# Tuning a minibinder against a DUF1653 protein

The target was a DUF1653 domain-containing protein from Novosphingobium sp. AP12, possibly just one domain of it.

Target sequence: MAAPAAPDAITRDDRLMAAKALGYRSIEDATDYRNSSKQDREFADMCEWFSLHRMRHQAPRVPAAARWRHKKRGTEYEVVAVGELQMSSNMLVDGSSVVIYRGDDDRHWVRCEDEFHDGRFEKVETT

Starting 65-residue binder: NDKDFEENSEDVIYALSMMIGIFKELVEEGDEDNEDDLKYFTHLFTRVIKKHPKQFLILFKILSQ

The site was mostly helical, with hydrophobic target residues (L16, M17, A21, L22, M46, W49, F50) among polar and charged ones (K20, E42, D45, H53, R56, H57). All structures and binding changes here came from computation, with nothing measured at the bench.

## Variant 1: position 41

The binder with F to L at position 41 was predicted to underperform the starting design. F41, on the binder's second helix, had rested against target W49, and the variant could not be placed confidently. Leucine may have been a poor substitute for that broad aromatic face.

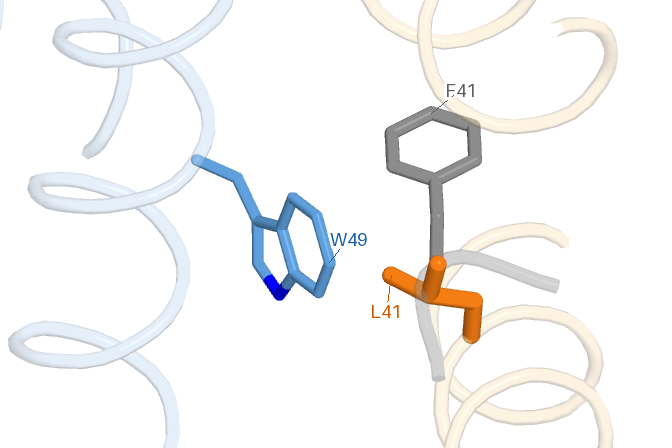
F to L at position 41 beside target W49, with the old side chain gray, the new one orange and the target blue. Each close-up shows one of several predicted models, with close polar atoms joined by dashes; only those that persist from model to model count as bonds in the text.

## Variant 2: position 14

The Y to Q swap at position 14 was expected to preserve affinity. Both side chains lay against target M17 from the binder's first helix, so a ring seemed unnecessary. The starting sequence remained the working design.

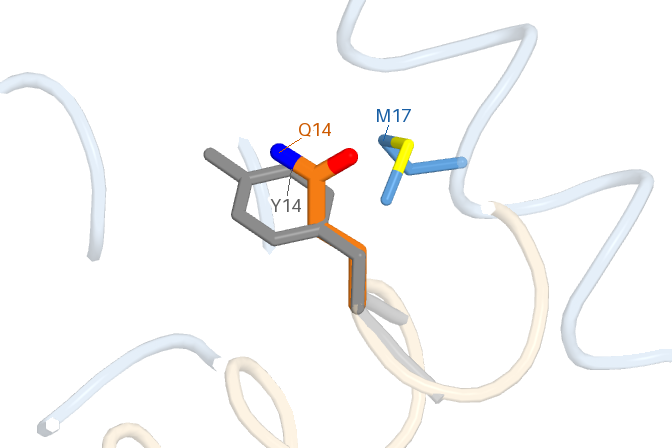
Y to Q at position 14 beside target M17.

## Variant 3: positions 15, 21 and 44

When the binder carried A to E at position 15, G to A at 21 and L to Y at 44, predicted affinity fell. A15 had touched target M17, G21 had grazed H53, and L44 had sat against E42, M46 and W49. Added bulk or charge may have crowded the interface, but no reliable pose emerged and no single swap could be blamed.

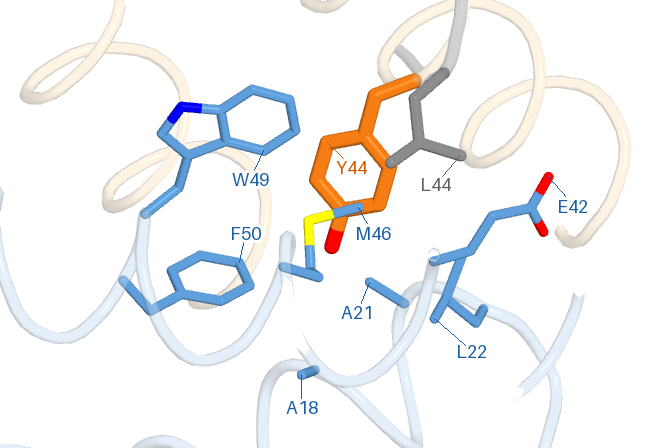
L to Y at position 44, overlaid on the earlier pose near target E42, M46 and W49.

## Variant 4: positions 21, 22 and 25

The binder with G to A at position 21, I to V at 22 and E to Q at 25 trailed the working design in predicted binding. I22 had nestled against target W49, F50 and H53, while E25 had hydrogen-bonded to H53 and H57. Shortening one and neutralizing the other could have loosened the fit, though the new pose was too uncertain to tell.

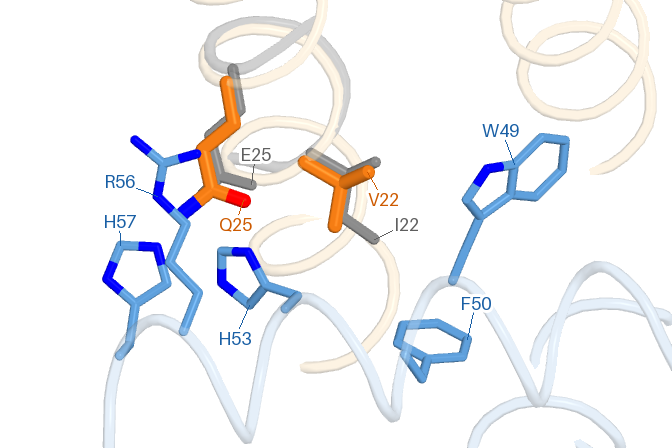
I to V at position 22 and E to Q at 25, overlaid on the earlier pose near target W49, F50, H53 and H57.

## Variant 5: positions 22, 29 and 47

The variant with I to Q at position 22, E to R at 29 and R to Q at 47 was expected to lose affinity. It put a polar group against the target's aromatic patch and removed the charges behind two salt bridges, E29 to target R56 and R47 to target E42. No dependable pose resulted, and the effects could not be separated.

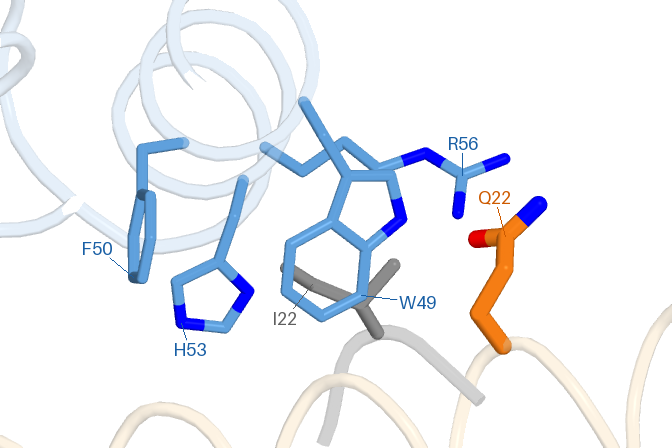
I to Q at position 22 near target W49, F50 and H53.

## Variant 6: position 29

With E to K at position 29, modelled affinity held steady. The salt bridge to target R56 disappeared and lysine found no lasting partner, suggesting that this pairing contributed little. The swap was not kept.

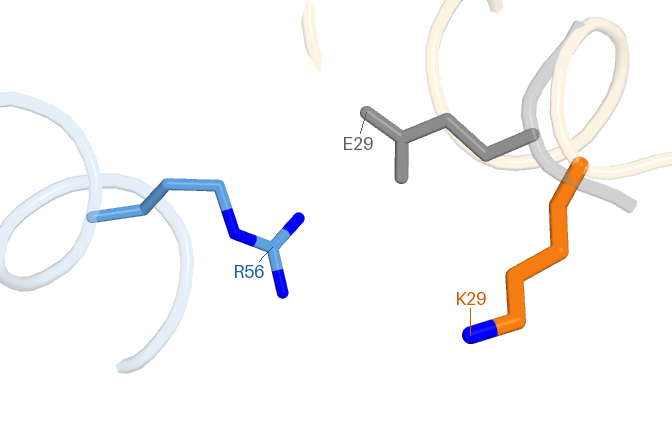
E to K at position 29 near target R56.

## Variant 7: position 19

The binder with M to W at position 19 was predicted to bind less well than the working design. M19 had fitted against target M46 and F50. A large, rigid indole may not have suited that space, though the variant gave no trustworthy pose to check.

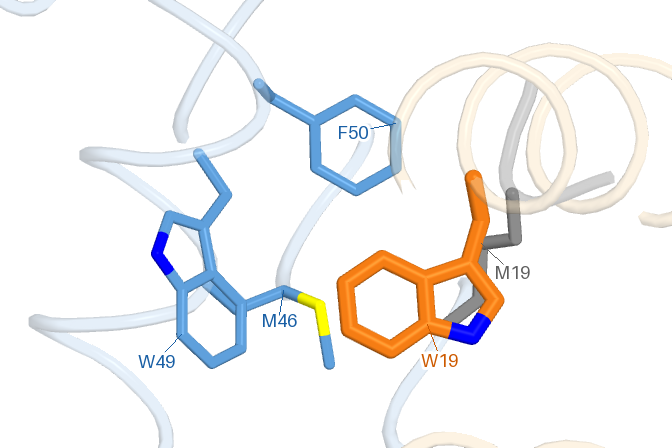
M to W at position 19 near target M46, W49 and F50.

## Variant 8: positions 8, 19 and 25

Combining N to Q at position 8, M to I at 19 and E to K at 25 cost predicted affinity. N8 had lacked a stable partner, so likelier causes were a branched side chain against target M46 and F50, or lysine replacing the acid that bonded to H53 and H57. The placement was too uncertain to decide.

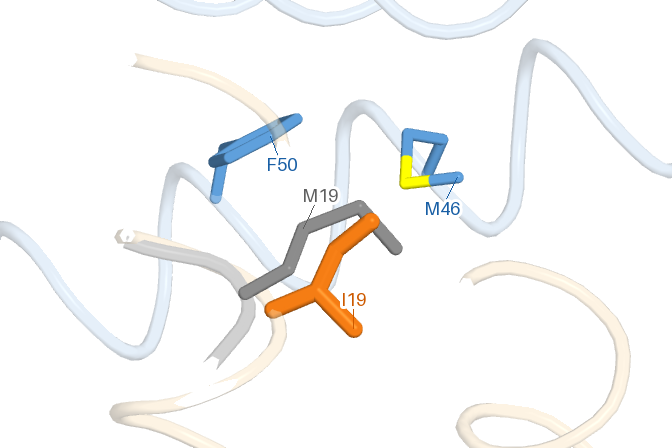
M to I at position 19, overlaid on the earlier pose near target M46 and F50.

## Variant 9: position 51

When the binder carried K to L at position 51, its computed affinity rose. Both residues leaned on target L22 from the second helix, but leucine presumably offered a better hydrophobic match without bringing a charge. This became the working design.

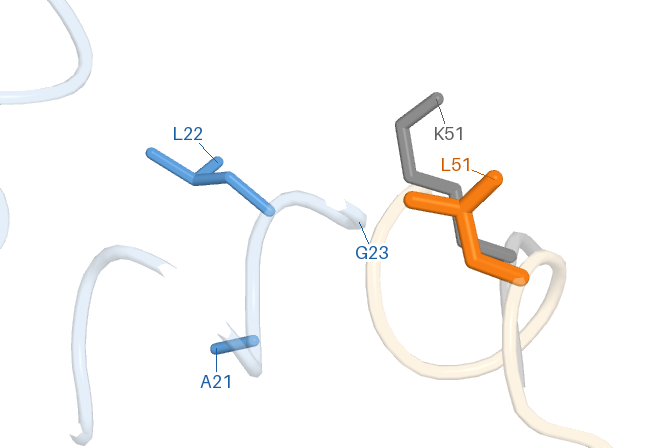
K to L at position 51 near target A21, L22 and G23.

## Variant 10: position 47

The binder with R to K at position 47 matched the working design in predicted binding. Lysine kept the salt bridge to target E42 and lost arginine's close approach to the like-charged target K38. Either cation apparently served, and R47 stayed.

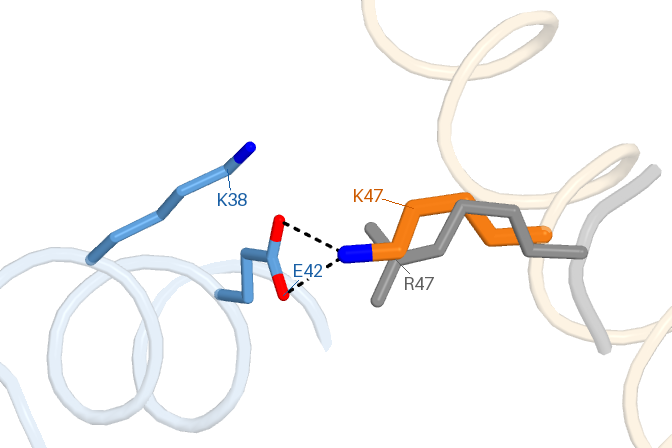
R to K at position 47 near target K38 and E42.

## Variant 11: position 11

The D to I variant at position 11 was expected to gain affinity. In the working design, D11 only rested against target K20, without the salt bridge it had at the start. Isoleucine kept that contact and also reached L16 and M17, probably burying more nonpolar surface. The swap joined L51 in the working design.

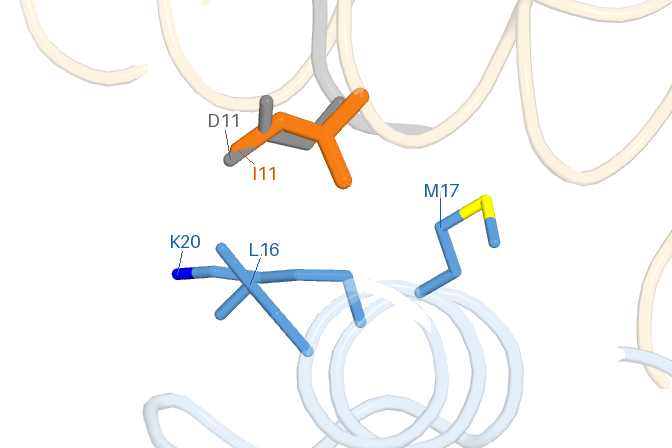
D to I at position 11 near target L16, M17 and K20.

## Variant 12: positions 14, 19 and 40

With Y to F at position 14, M to F at 19 and Y to E at 40, predicted affinity dropped sharply. Y40 had hydrogen-bonded to target D45 and covered W49, so glutamate risked repulsion while giving up a ring. F19 might also have crowded target M46 and F50. Without a credible pose, both explanations remained guesses.

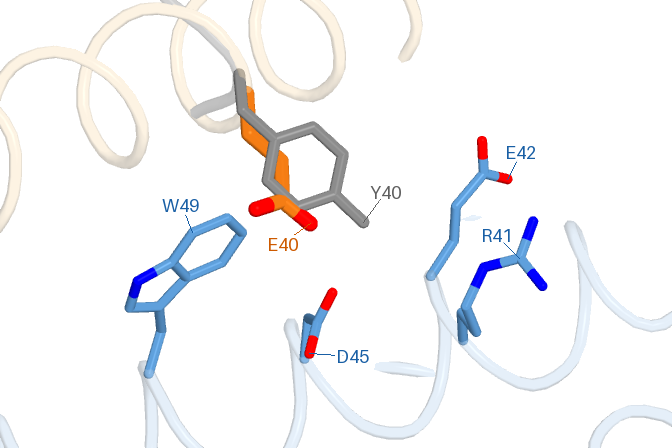
Y to E at position 40, overlaid on the earlier pose near target E42, D45 and W49.

## Variant 13: positions 15, 47 and 52

The binder with A to S at position 15, R to P at 47 and H to Y at 52 was predicted to fall far behind the working design. A15 had touched target M17, and H52, in a loop, had hydrogen-bonded to the backbone of target K20 and A21. Proline could not bridge to target E42 and may have disrupted the second helix. The pose was unresolved, as was each swap's share.

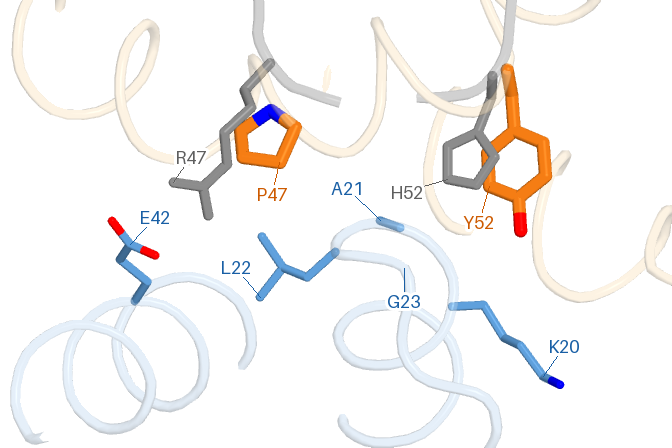
R to P at position 47 and H to Y at 52, overlaid on the earlier pose near target K20, A21 and E42.

## Variant 14: positions 8, 14 and 37

The variant with N to D at position 8, Y to K at 14 and D to E at 37 gained predicted affinity. N8 had by then formed a hydrogen bond to target K20, and aspartate made a salt bridge there instead. K14 retained the contact with target M17. The longer E37 reached target W49, packing and hydrogen-bonding where D37 had no stable contact. Either acid could have helped, and all three swaps entered the working design together.

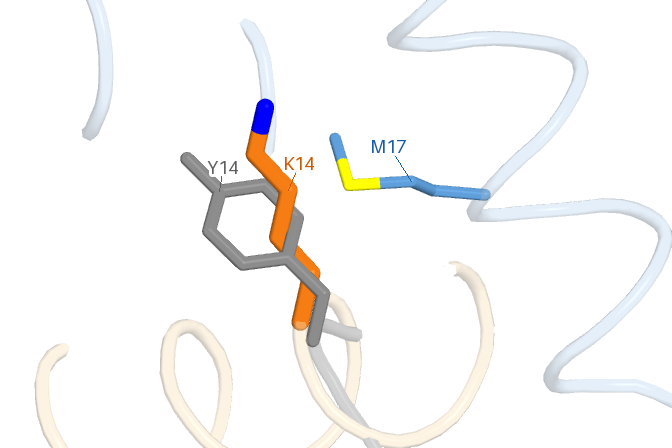
Y to K at position 14 beside target M17.

## Variant 15: position 23

When the binder carried F to L at position 23, expected affinity was about the same. Neither side chain consistently touched the target, which probably explained the indifference. F23 stayed.

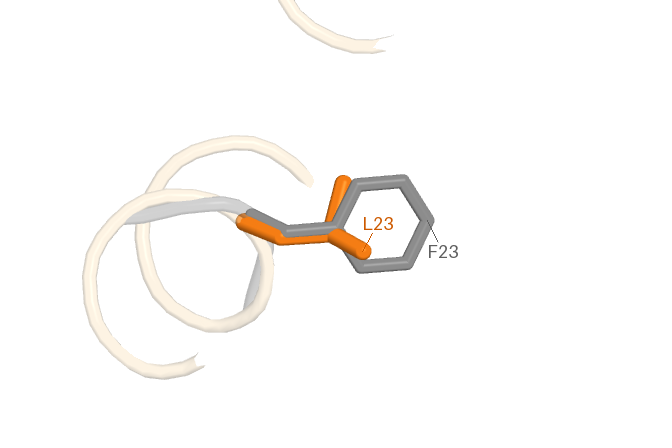
F to L at position 23, with no target residue close enough to draw.

## Variant 16: position 12

The binder with V to I at position 12 was predicted to equal the working design. Both residues sat against target K20, and the extra carbon found no new partner. V12 stayed.

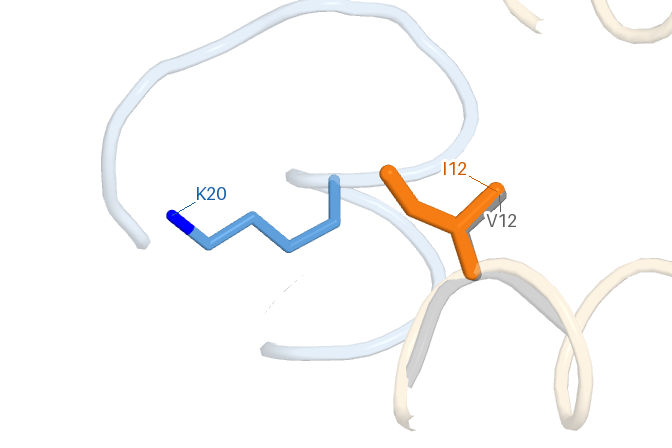
V to I at position 12 beside target K20.

## Variant 17: positions 12, 22 and 25

The variant with V to Q at position 12, I to F at 22 and E to N at 25 was expected to lose a great deal of affinity. Q12 added a hydrogen bond to the backbone of target K20, but F22 touched only W49, giving up F50 and H53. N25 lost glutamate's salt bridge to target R56 and hydrogen bond to H57. The binder shifted, pulling Y40 off target D45 and W49. New contacts, including a salt bridge from E37 to target R56, apparently did not compensate.

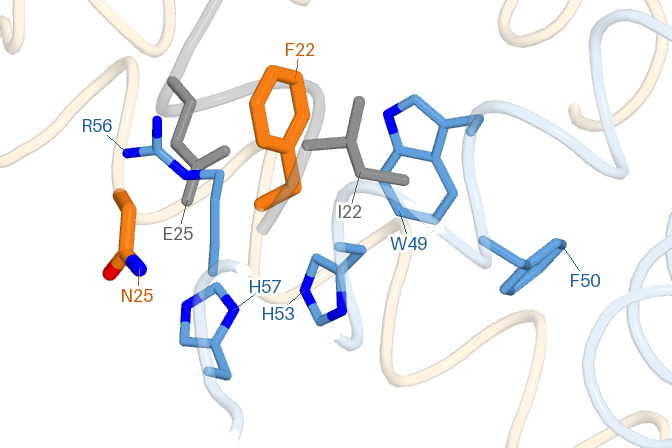
I to F at position 22 and E to N at 25 near target W49, F50, H53, R56 and H57.

## What this target wants from a binder

The best design was variant 14, carrying D8, I11, K14, E37 and L51. Its interface was modelled confidently, and its predicted binding was far better than the starting design's.

Final sequence: NDKDFEEDSEIVIKALSMMIGIFKELVEEGDEDNEDELKYFTHLFTRVIKLHPKQFLILFKILSQ

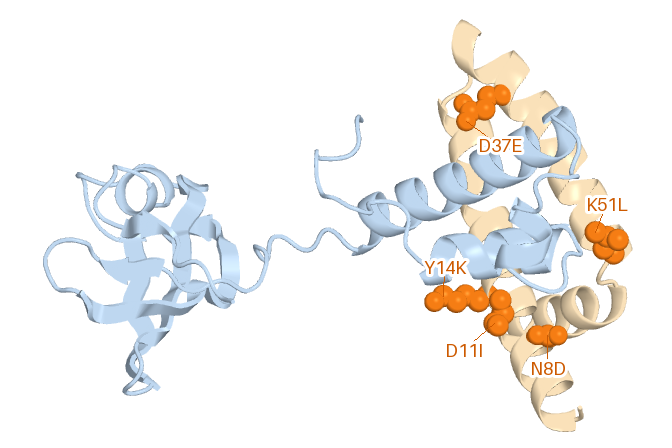
The final complex, with the target pale blue, the binder pale orange and the changed side chains as orange spheres.

The predictions favored a hydrophobic center, with binder M18, M19, I22, Y40, F41 and L44 covering the target's M46, W49, F50 and H53. Single swaps supported phenylalanine over leucine at 41 and methionine over tryptophan at 19. The clearest gains came from aliphatic side chains at 11 and 51, facing target L16, M17 and L22.

Around that center, the favored design placed acids at 8, 25 and 37, facing target K20, R56 and W49 respectively, and a cation at 47 for target E42. H52 bonded to the target backbone. Positions 12, 14, 23 and 29 tolerated the single swaps tried.

The predictions argued against resizing the central residues or making them polar, removing the acid at 25, or putting proline in the second helix. Apart from positions 19 and 41, those cautions rested on combined swaps and were less certain.